Fitting a minibinder to a helical surface of a Leptospira AcrR family regulator

A surface that mixes greasy side chains with polar and charged ones poses an awkward problem. Covering its hydrocarbon is favorable, but any polar group buried along the way loses its water and needs a new partner. The site considered here, on an AcrR family transcriptional regulator from Leptospira, was such a surface, with helices displaying leucines, valines and aromatic rings among serines and arginines.

The target sequence was: MARSVTEKVDLVSPLLELFCDYGIDGVSVAMVSKKTGLGKGSIYYFFPSGKPDMVEFVLNNAESNLSEKMFVLTDHKMKGKRGIEEFLNFFVSDKVFLTYIHFLSILVLSKQRIVYLQKINLFYEDMTSKLAKAIAKEGYSHSKAWNIAENVTVSIYGSYLFSCSLSNESYFTNRIKKLNKIVSENLKTKL

The starting minibinder, 65 residues long, was: MDDIQEFFRRNPRYRGARNAFETYLRVGRLYASSGSSAPFLGAAQEQLRRELRELYREAKAEEAS

The predicted pose of the binder on its target:
Amino acid sequence: MARSVTEKVDLVSPLLELFCDYGIDGVSVAMVSKKTGLGKGSIYYFFPSGKPDMVEFVLNNAESNLSEKMFVLTDHKMKGKRGIEEFLNFFVSDKVFLTYIHFLSILVLSKQRIVYLQKINLFYEDMTSKLAKAIAKEGYSHSKAWNIAENVTVSIYGSYLFSCSLSNESYFTNRIKKLNKIVSENLKTKL
Amino acid sequence: MDDIQEFFRRNPRYRGARNAFETYLRVGRLYASSGSSAPFLGAAQEQLRRELRELYREAKAEEAS
């Protein structure tokens, strides 16, 4: 089968890039047309409601990709500490992963946030739950593992917002590295 | 937090800190308007508060030396 036809999945990356560069309100169909090479008719074929459909499409893909990366936290073949270290490393080394996190932050701060806040909250609760499972593998009680996991999740999200506000990308990566060290040392000490 | 906001507001070199303070206020308003149905916003607000207090302490120490 020839690959000359644009498929909807091919539109995730250019849309994500536009939303991250210009914010939700700053993206127009004309910008999408220019970025993708598609005419307006083709864009409305993929996204009948226009920008709202584009935002939901990108969000669904972002959450799917982020959830896939969380597999290291629940992989039965993975030690809990190792899974946490690999997961935290995605925030330092994986540009696609970080771009999806950035997109979620843009949505939270946007005028469209009401539609998406509960879904984004459930995503962070899922992250906390998976972190807690990984911590519990290291011998912590359920309640202690959950408390540590909550602190890790809050530190990631809060530090990211702070870093963006400072326009200082290295602030976030340094915070993640410190967090990884703290988690590694505390998990060792407890066991 | 009023003293921290005023400190960053009146000192041009702290543009990043002013932006961070505005984000703290915005997250707080979002949390309040969403009700407690988005607990991650409340947690994020508290983390931003801690980061701002730490930045303020560092800035005050630097000013005093």

All structures and outcomes were computed rather than measured, so every effect on binding should be read as a prediction. The binder met the target through its second and third helices. Each variant was made from the best design so far, called the template, and compared with it.

The first mutation, F40G, removed a ring from the binder's third helix. Phe40 had rested against the target's Val108, Leu117, Ile120, Asn121 and Tyr157, with a backbone hydrogen bond to Asn121. The binder was now predicted to bind less readily. The variant could not be placed reliably on the target, but glycine probably left a hydrophobic space unfilled and may also have loosened the helix.

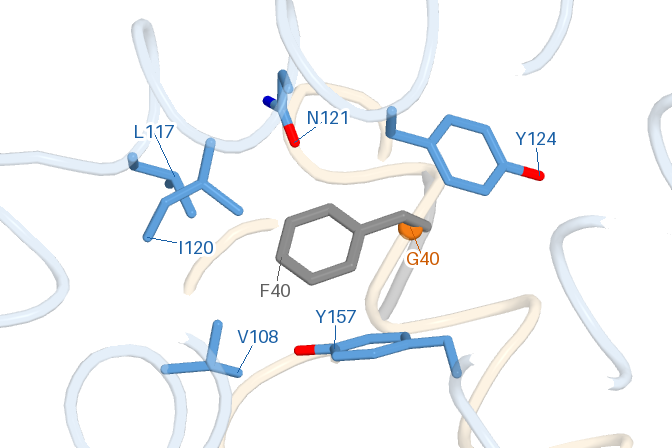
F40G is shown with the old side chain in gray, the new residue in orange and target residues, including Val108, Leu117 and Tyr157, in blue. Throughout, dashed lines are the polar contacts of just the one model drawn; the discussion ignores those that don't recur across predictions.

R26P altered the second helix, where the binder's Arg26 lay against the target's Leu109 and hydrogen-bonded to its backbone. With proline in place, the binder appeared to underperform the template in the prediction, and no dependable bound arrangement emerged. Proline cannot donate that hydrogen bond and tends to disrupt helices, either of which could explain the loss.

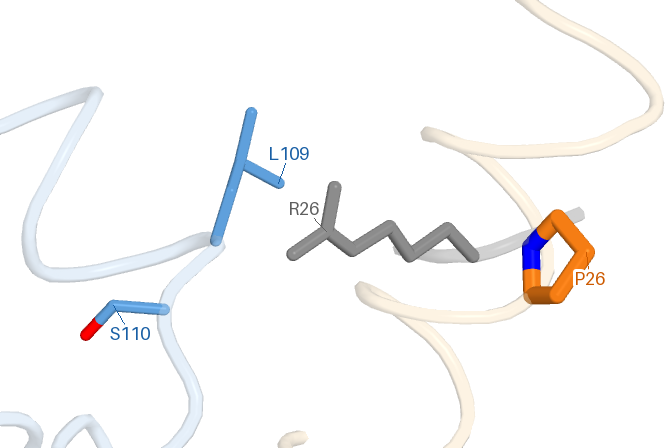
R26P is shown with the variant laid onto the earlier design's pose, beside target Leu109 and Ser110.

A20S added a hydroxyl to the binder's Ala20, whose methyl group projected from the second helix onto the target's Phe162. The predicted effect on binding was negative. The variant's position on the target was uncertain, though a polar hydroxyl would plausibly suit that aromatic ring less well than a plain methyl.

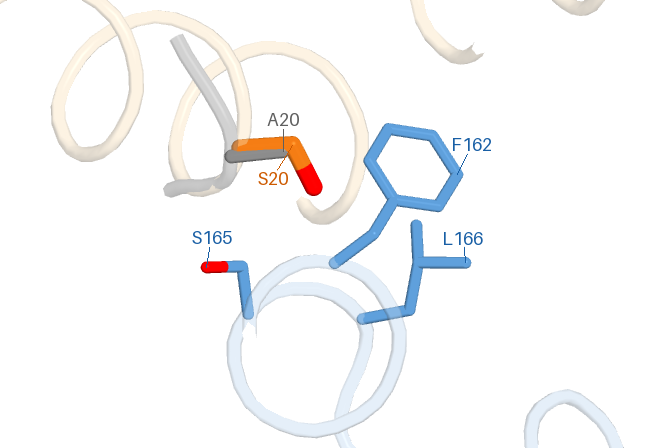
A20S is shown near target Phe162, Ser165 and Leu166.

L30A shortened the binder's Leu30, which touched the target's Leu109 and Arg113 from the second helix. This variant outperformed the template in predicted binding and became the new template. Ala30 kept only the contact with Arg113, which also gained a hydrogen bond from the binder's Ser33. Farther away, the binder's Glu51 stopped packing against target Tyr171. Leucine may simply have been too bulky for the helix to settle comfortably here.

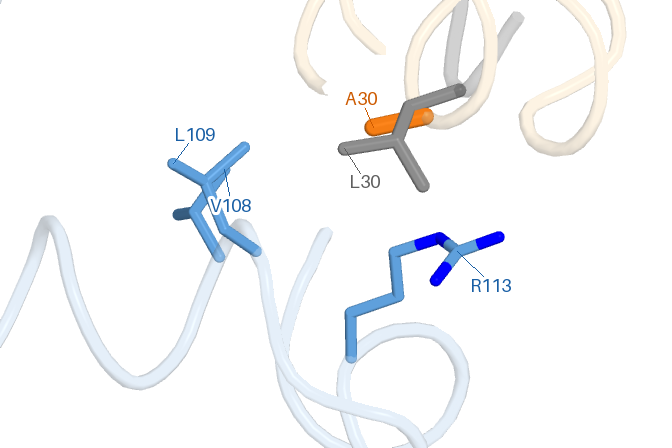
L30A is shown with target Val108, Leu109 and Arg113.

A43E put an acid on the third helix, where the binder's Ala43 touched the target's Val154. The binder was now expected to engage the target less readily. Glu43 kept that contact, and the binder's Gln47 also reached Val154, but the new carboxylate lay close to target Glu150. Repulsion between the negative charges was the likely cost.

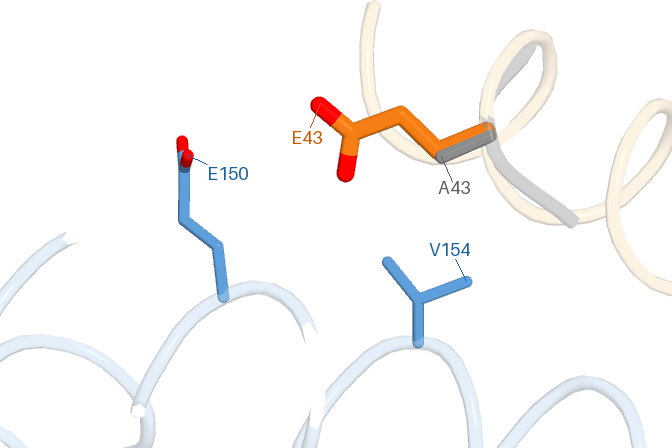
A43E is shown beside target Glu150 and Val154.

F40L exchanged an aromatic side chain for an aliphatic one. In this template, the binder's Phe40 contacted the target's Val108, Leu117, Ile120, Asn121, Tyr124 and Tyr157. With leucine in place, modelled binding fell below the template's. Leu40 touched only the tyrosines, suggesting that hydrophobicity was not enough without the ring's reach and flat shape.

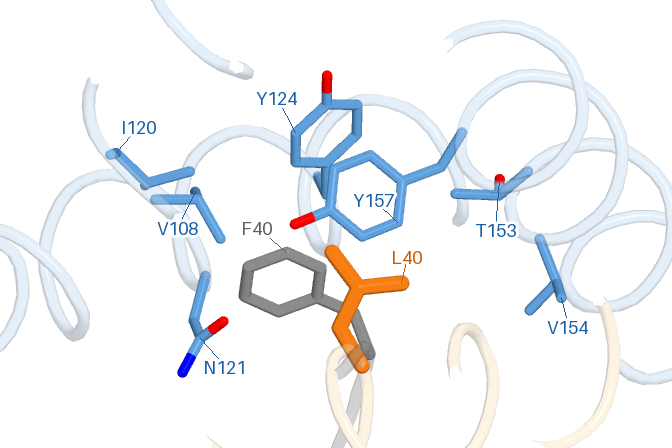
F40L is shown among target residues including Val108, Ile120, Tyr124 and Tyr157.

A20Q replaced the binder's Ala20, still resting on the target's Phe162, with a longer, polar residue. The computed effect on binding was strongly negative, and no trustworthy placement was found. Taken with the serine result, this suggested a snug, nonpolar spot that tolerated polarity poorly and added bulk even less.

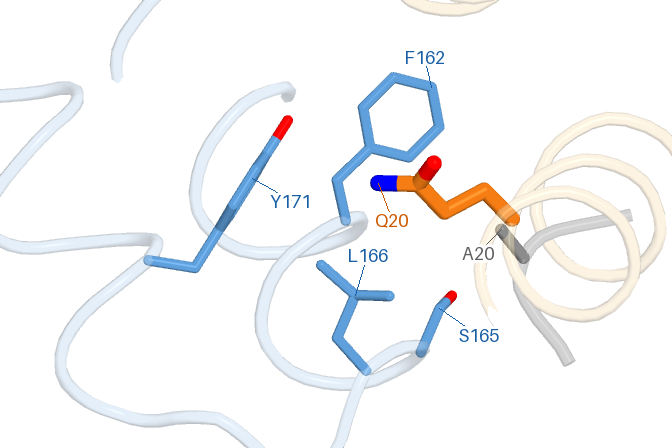
A20Q is shown with target Phe162, Ser165, Leu166 and Tyr171.

Q47R lengthened and charged the binder's Gln47, which lay over the target's Gly158 from the third helix. The variant underperformed the template in predicted binding. Arg47 reached target Val154 and Ser155 and hydrogen-bonded to the serine, but it also approached target Arg175. Repulsion between the positive charges probably outweighed the added contacts.

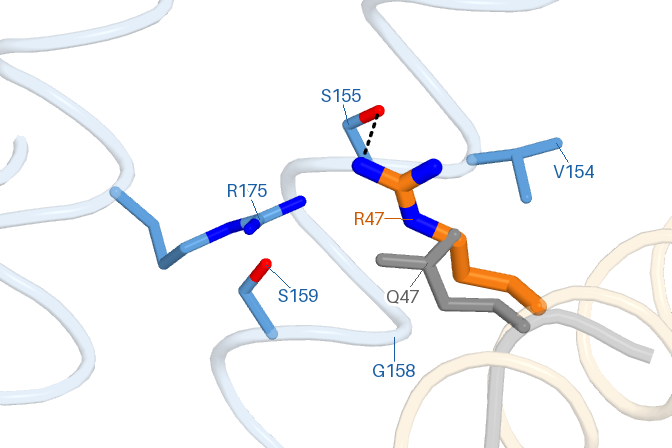
Q47R is shown near target Val154, Ser155, Gly158 and Arg175.

V27Y placed a large ring on the second helix, where the binder's Val27 only grazed the target's Leu109 and Leu161. The binder was predicted to bind about as before, so the template kept valine. Tyr27 packed against both leucines and target Val108. Elsewhere, binder Ser34 hydrogen-bonded to target Arg113, binder Ser37 gained a backbone hydrogen bond with target Asn121, and binder Gln47 touched target Val154. However, the binder's Arg26 lost its bond to the Leu109 backbone, and its Phe40 left target Val108 and Leu117. The gains and losses apparently cancelled.

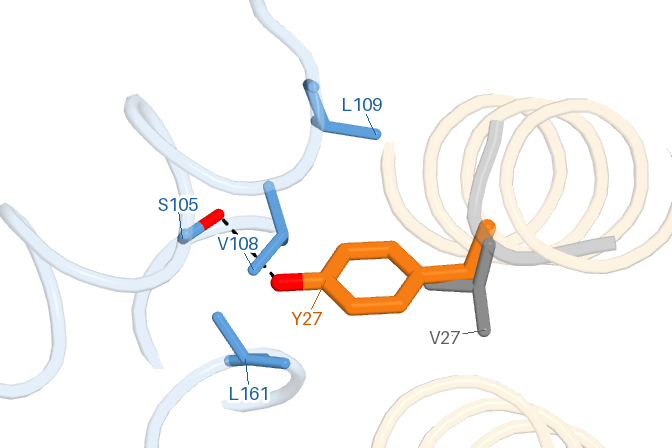
V27Y is shown with target Ser105, Val108, Leu109 and Leu161.

Q45W changed the binder's Gln45, a third-helix residue with no lasting contact with the target. With tryptophan in place, the binder was predicted to fall short of the template. Trp45 found no consistent partner either, so the contacts did not explain the result.

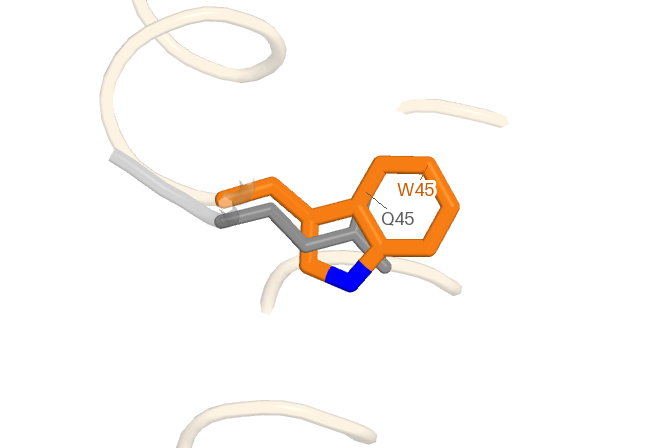
Q45W is shown with no target residue close enough to be drawn.

Q47Y replaced the binder's Gln47, whose packing partner was the target's Gly158, with an aromatic residue. The predicted effect on binding was strongly positive, and this variant, now L30A/Q47Y, became the template. Tyr47 spread across target Val154, Ser155, Gly158 and Ser159 and hydrogen-bonded to target Tyr171. The binder's Pro39 also met target Asn121 and its Phe40 gained a backbone hydrogen bond with target Tyr157, while its Leu48 lost contact with target Leu161. A glycine leaves a shallow hollow on a helix, and tyrosine probably covered this one without the charge that arginine had brought.

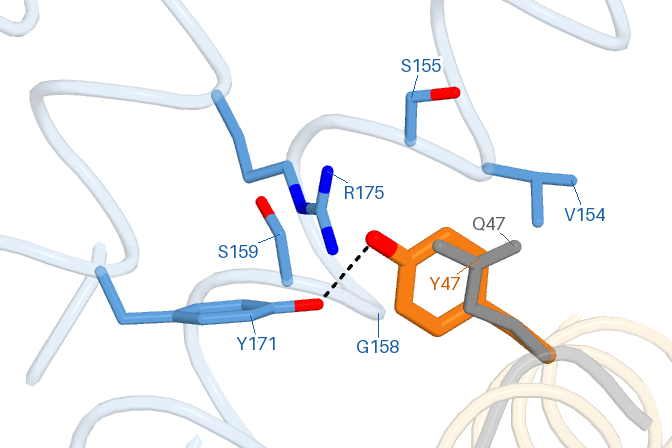
Q47Y is shown with target Val154, Ser155, Gly158, Ser159 and Tyr171.

A43L enlarged the binder's Ala43 at its contact with the target's Val154. In predicted binding, the variant performed like the template and was not carried forward. Leu43 touched both Val154 and target Glu150. The position evidently had room to spare, which supported charge rather than size as the trouble with glutamate.

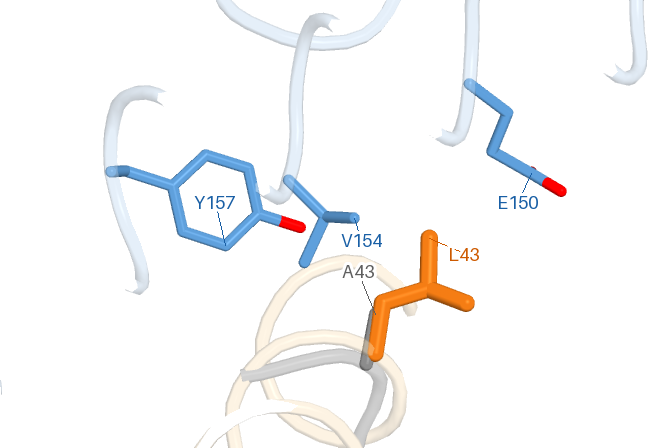
A43L is shown beside target Glu150, Val154 and Tyr157.

F40L was then tried on the template containing Tyr47. Here the binder's Phe40 retained its packing partners and had backbone hydrogen bonds with the target's Asn121 and Tyr157. The binder was again predicted to bind less readily. Leu40 reached only target Tyr124 and Tyr157, while Asn121 lost its contact with binder Pro39 and gained a backbone hydrogen bond with binder Ser37. Better packing elsewhere had apparently not made the ring dispensable.

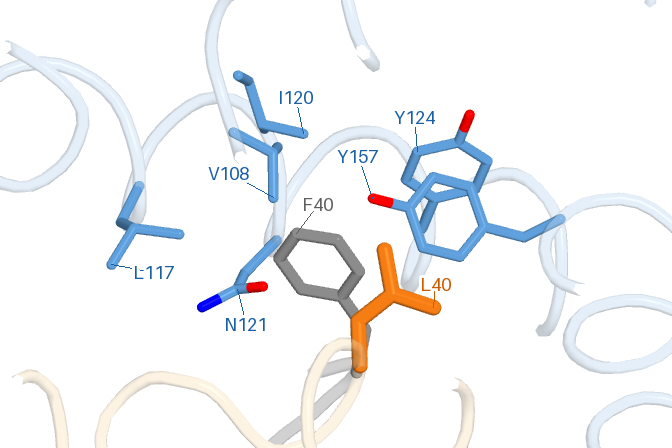
F40L is shown among target Val108, Leu117, Ile120, Asn121, Tyr124 and Tyr157.

T23I removed the hydroxyl of the binder's Thr23, which hydrogen-bonded from the second helix to the target's Ser165. With isoleucine in place, the modelled binder appeared to bind more weakly than the template. Ile23 merely brushed target Leu109, Leu161 and Ser165, and the binder's Tyr47 lost its hydrogen bond to target Tyr171. The mutation seemed to give up well-placed polar interactions for very little packing.

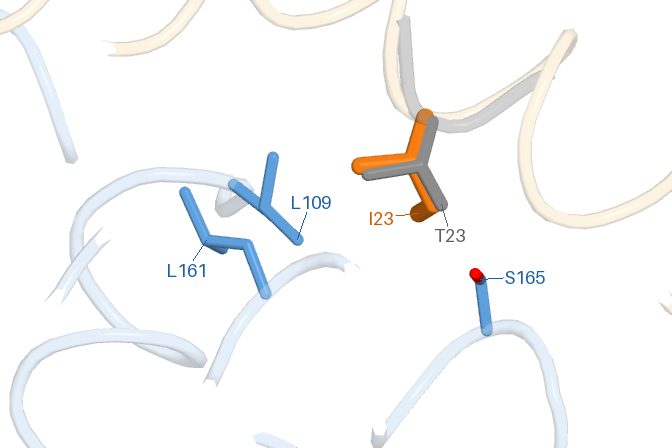
T23I is shown near target Leu109, Leu161 and Ser165.

A38H changed the loop between the second and third helices, where the binder's Ala38 sat against the target's Leu117. The computed effect on binding was strongly negative. His38 lay against target Asn121 instead, the binder's Phe40 stopped packing against Leu117 and Asn121, and its Ser33 lost the bond to target Arg113. The larger residue probably pushed its neighbors out of position.

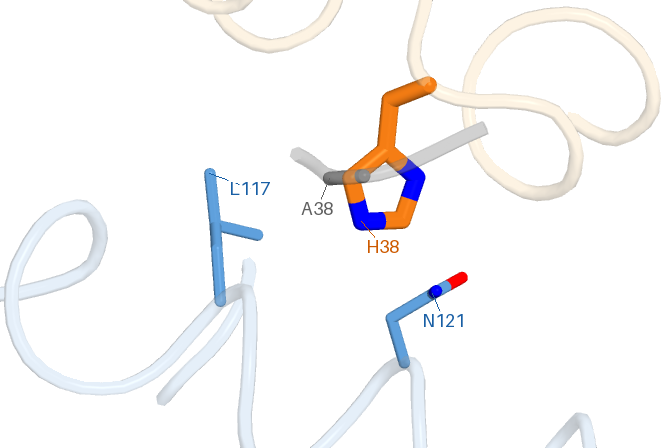
A38H is shown with target Leu117 and Asn121.

F40I put a beta-branched residue in place of the binder's Phe40, which spanned the target patch from Val108 and Leu117 to Tyr124 and Tyr157. This variant was predicted to underperform the template. Ile40 kept the tyrosines and target Asn121, including the backbone bond to the latter, but missed target Val108, Leu117 and Ile120. The binder's Pro39 also came away from Asn121. Like leucine, isoleucine seemed unable to fill the whole space.

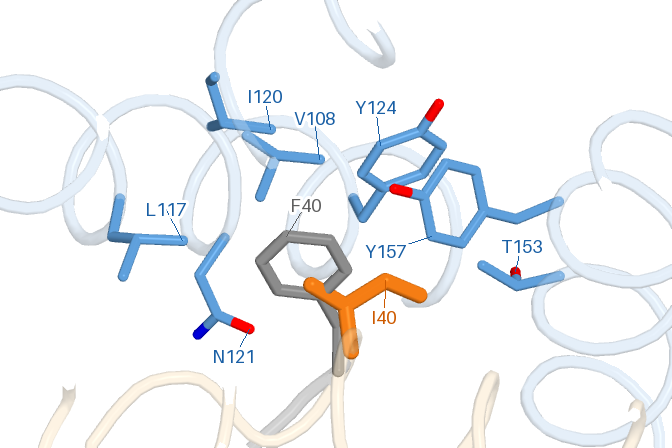
F40I is shown among target residues including Val108, Leu117, Asn121, Tyr124 and Tyr157.

A30V added modest bulk to the binder's Ala30, which touched the target's Arg113. The binder was expected to bind much as before, and the template stayed unchanged. Val30 still touched Arg113, although the hydrogen bond from binder Ser33 disappeared. That bond was therefore unlikely to explain the earlier benefit of L30A by itself, and relief from leucine's bulk fitted both results better.

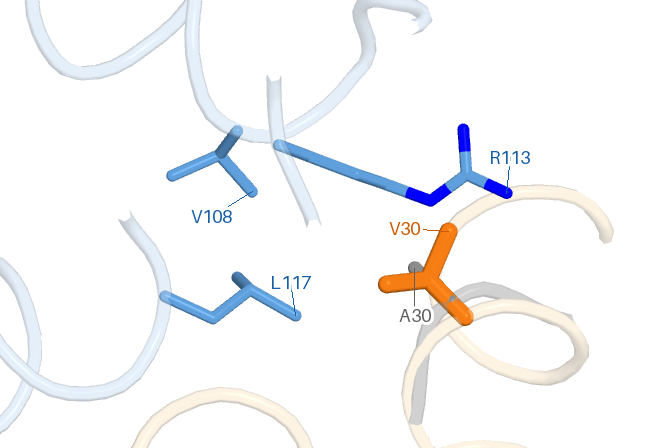
A30V is shown beside target Val108, Arg113 and Leu117.

The best design overall was L30A/Q47Y, which was predicted to bind far better than the starting design and had a confidently modelled interface.

Its sequence was: MDDIQEFFRRNPRYRGARNAFETYLRVGRAYASSGSSAPFLGAAQEYLRRELRELYREAKAEEAS

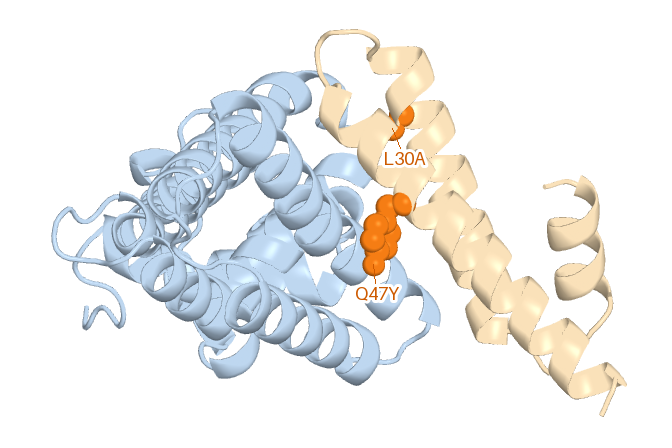
The whole final complex is shown with the target in pale blue, the binder in pale orange and the side chains that differ from the start as orange spheres.

The predictions favored a binder anchored by aromatic residues on its third helix. Position 40 did best with phenylalanine, which bridged the target's Val108, Leu117 and Ile120 and its Tyr124 and Tyr157. Position 47 did best with tyrosine, lying over target Gly158 and hydrogen-bonding to target Tyr171. Around these anchors, small residues were favored: alanine at binder position 20 against target Phe162, alanine at 38 against target Leu117, and alanine or valine at 30 beside target Arg113. The models also favored keeping binder Thr23 and Arg26 as hydrogen-bond partners for target Ser165 and the Leu109 backbone. The binder's Leu48, Leu52 and Leu55 gathered around target Phe162, and its Glu51 formed a salt bridge with target Arg175, though none of these was tested by mutation.

Extra bulk at binder positions 27 and 43 was tolerated without predicted gain. The predictions disfavored an acid near target Glu150, a base near target Arg175, proline at binder position 26, tryptophan at 45, polar or bulky replacements for Ala20 and Ala38, and every tested replacement for the ring of Phe40.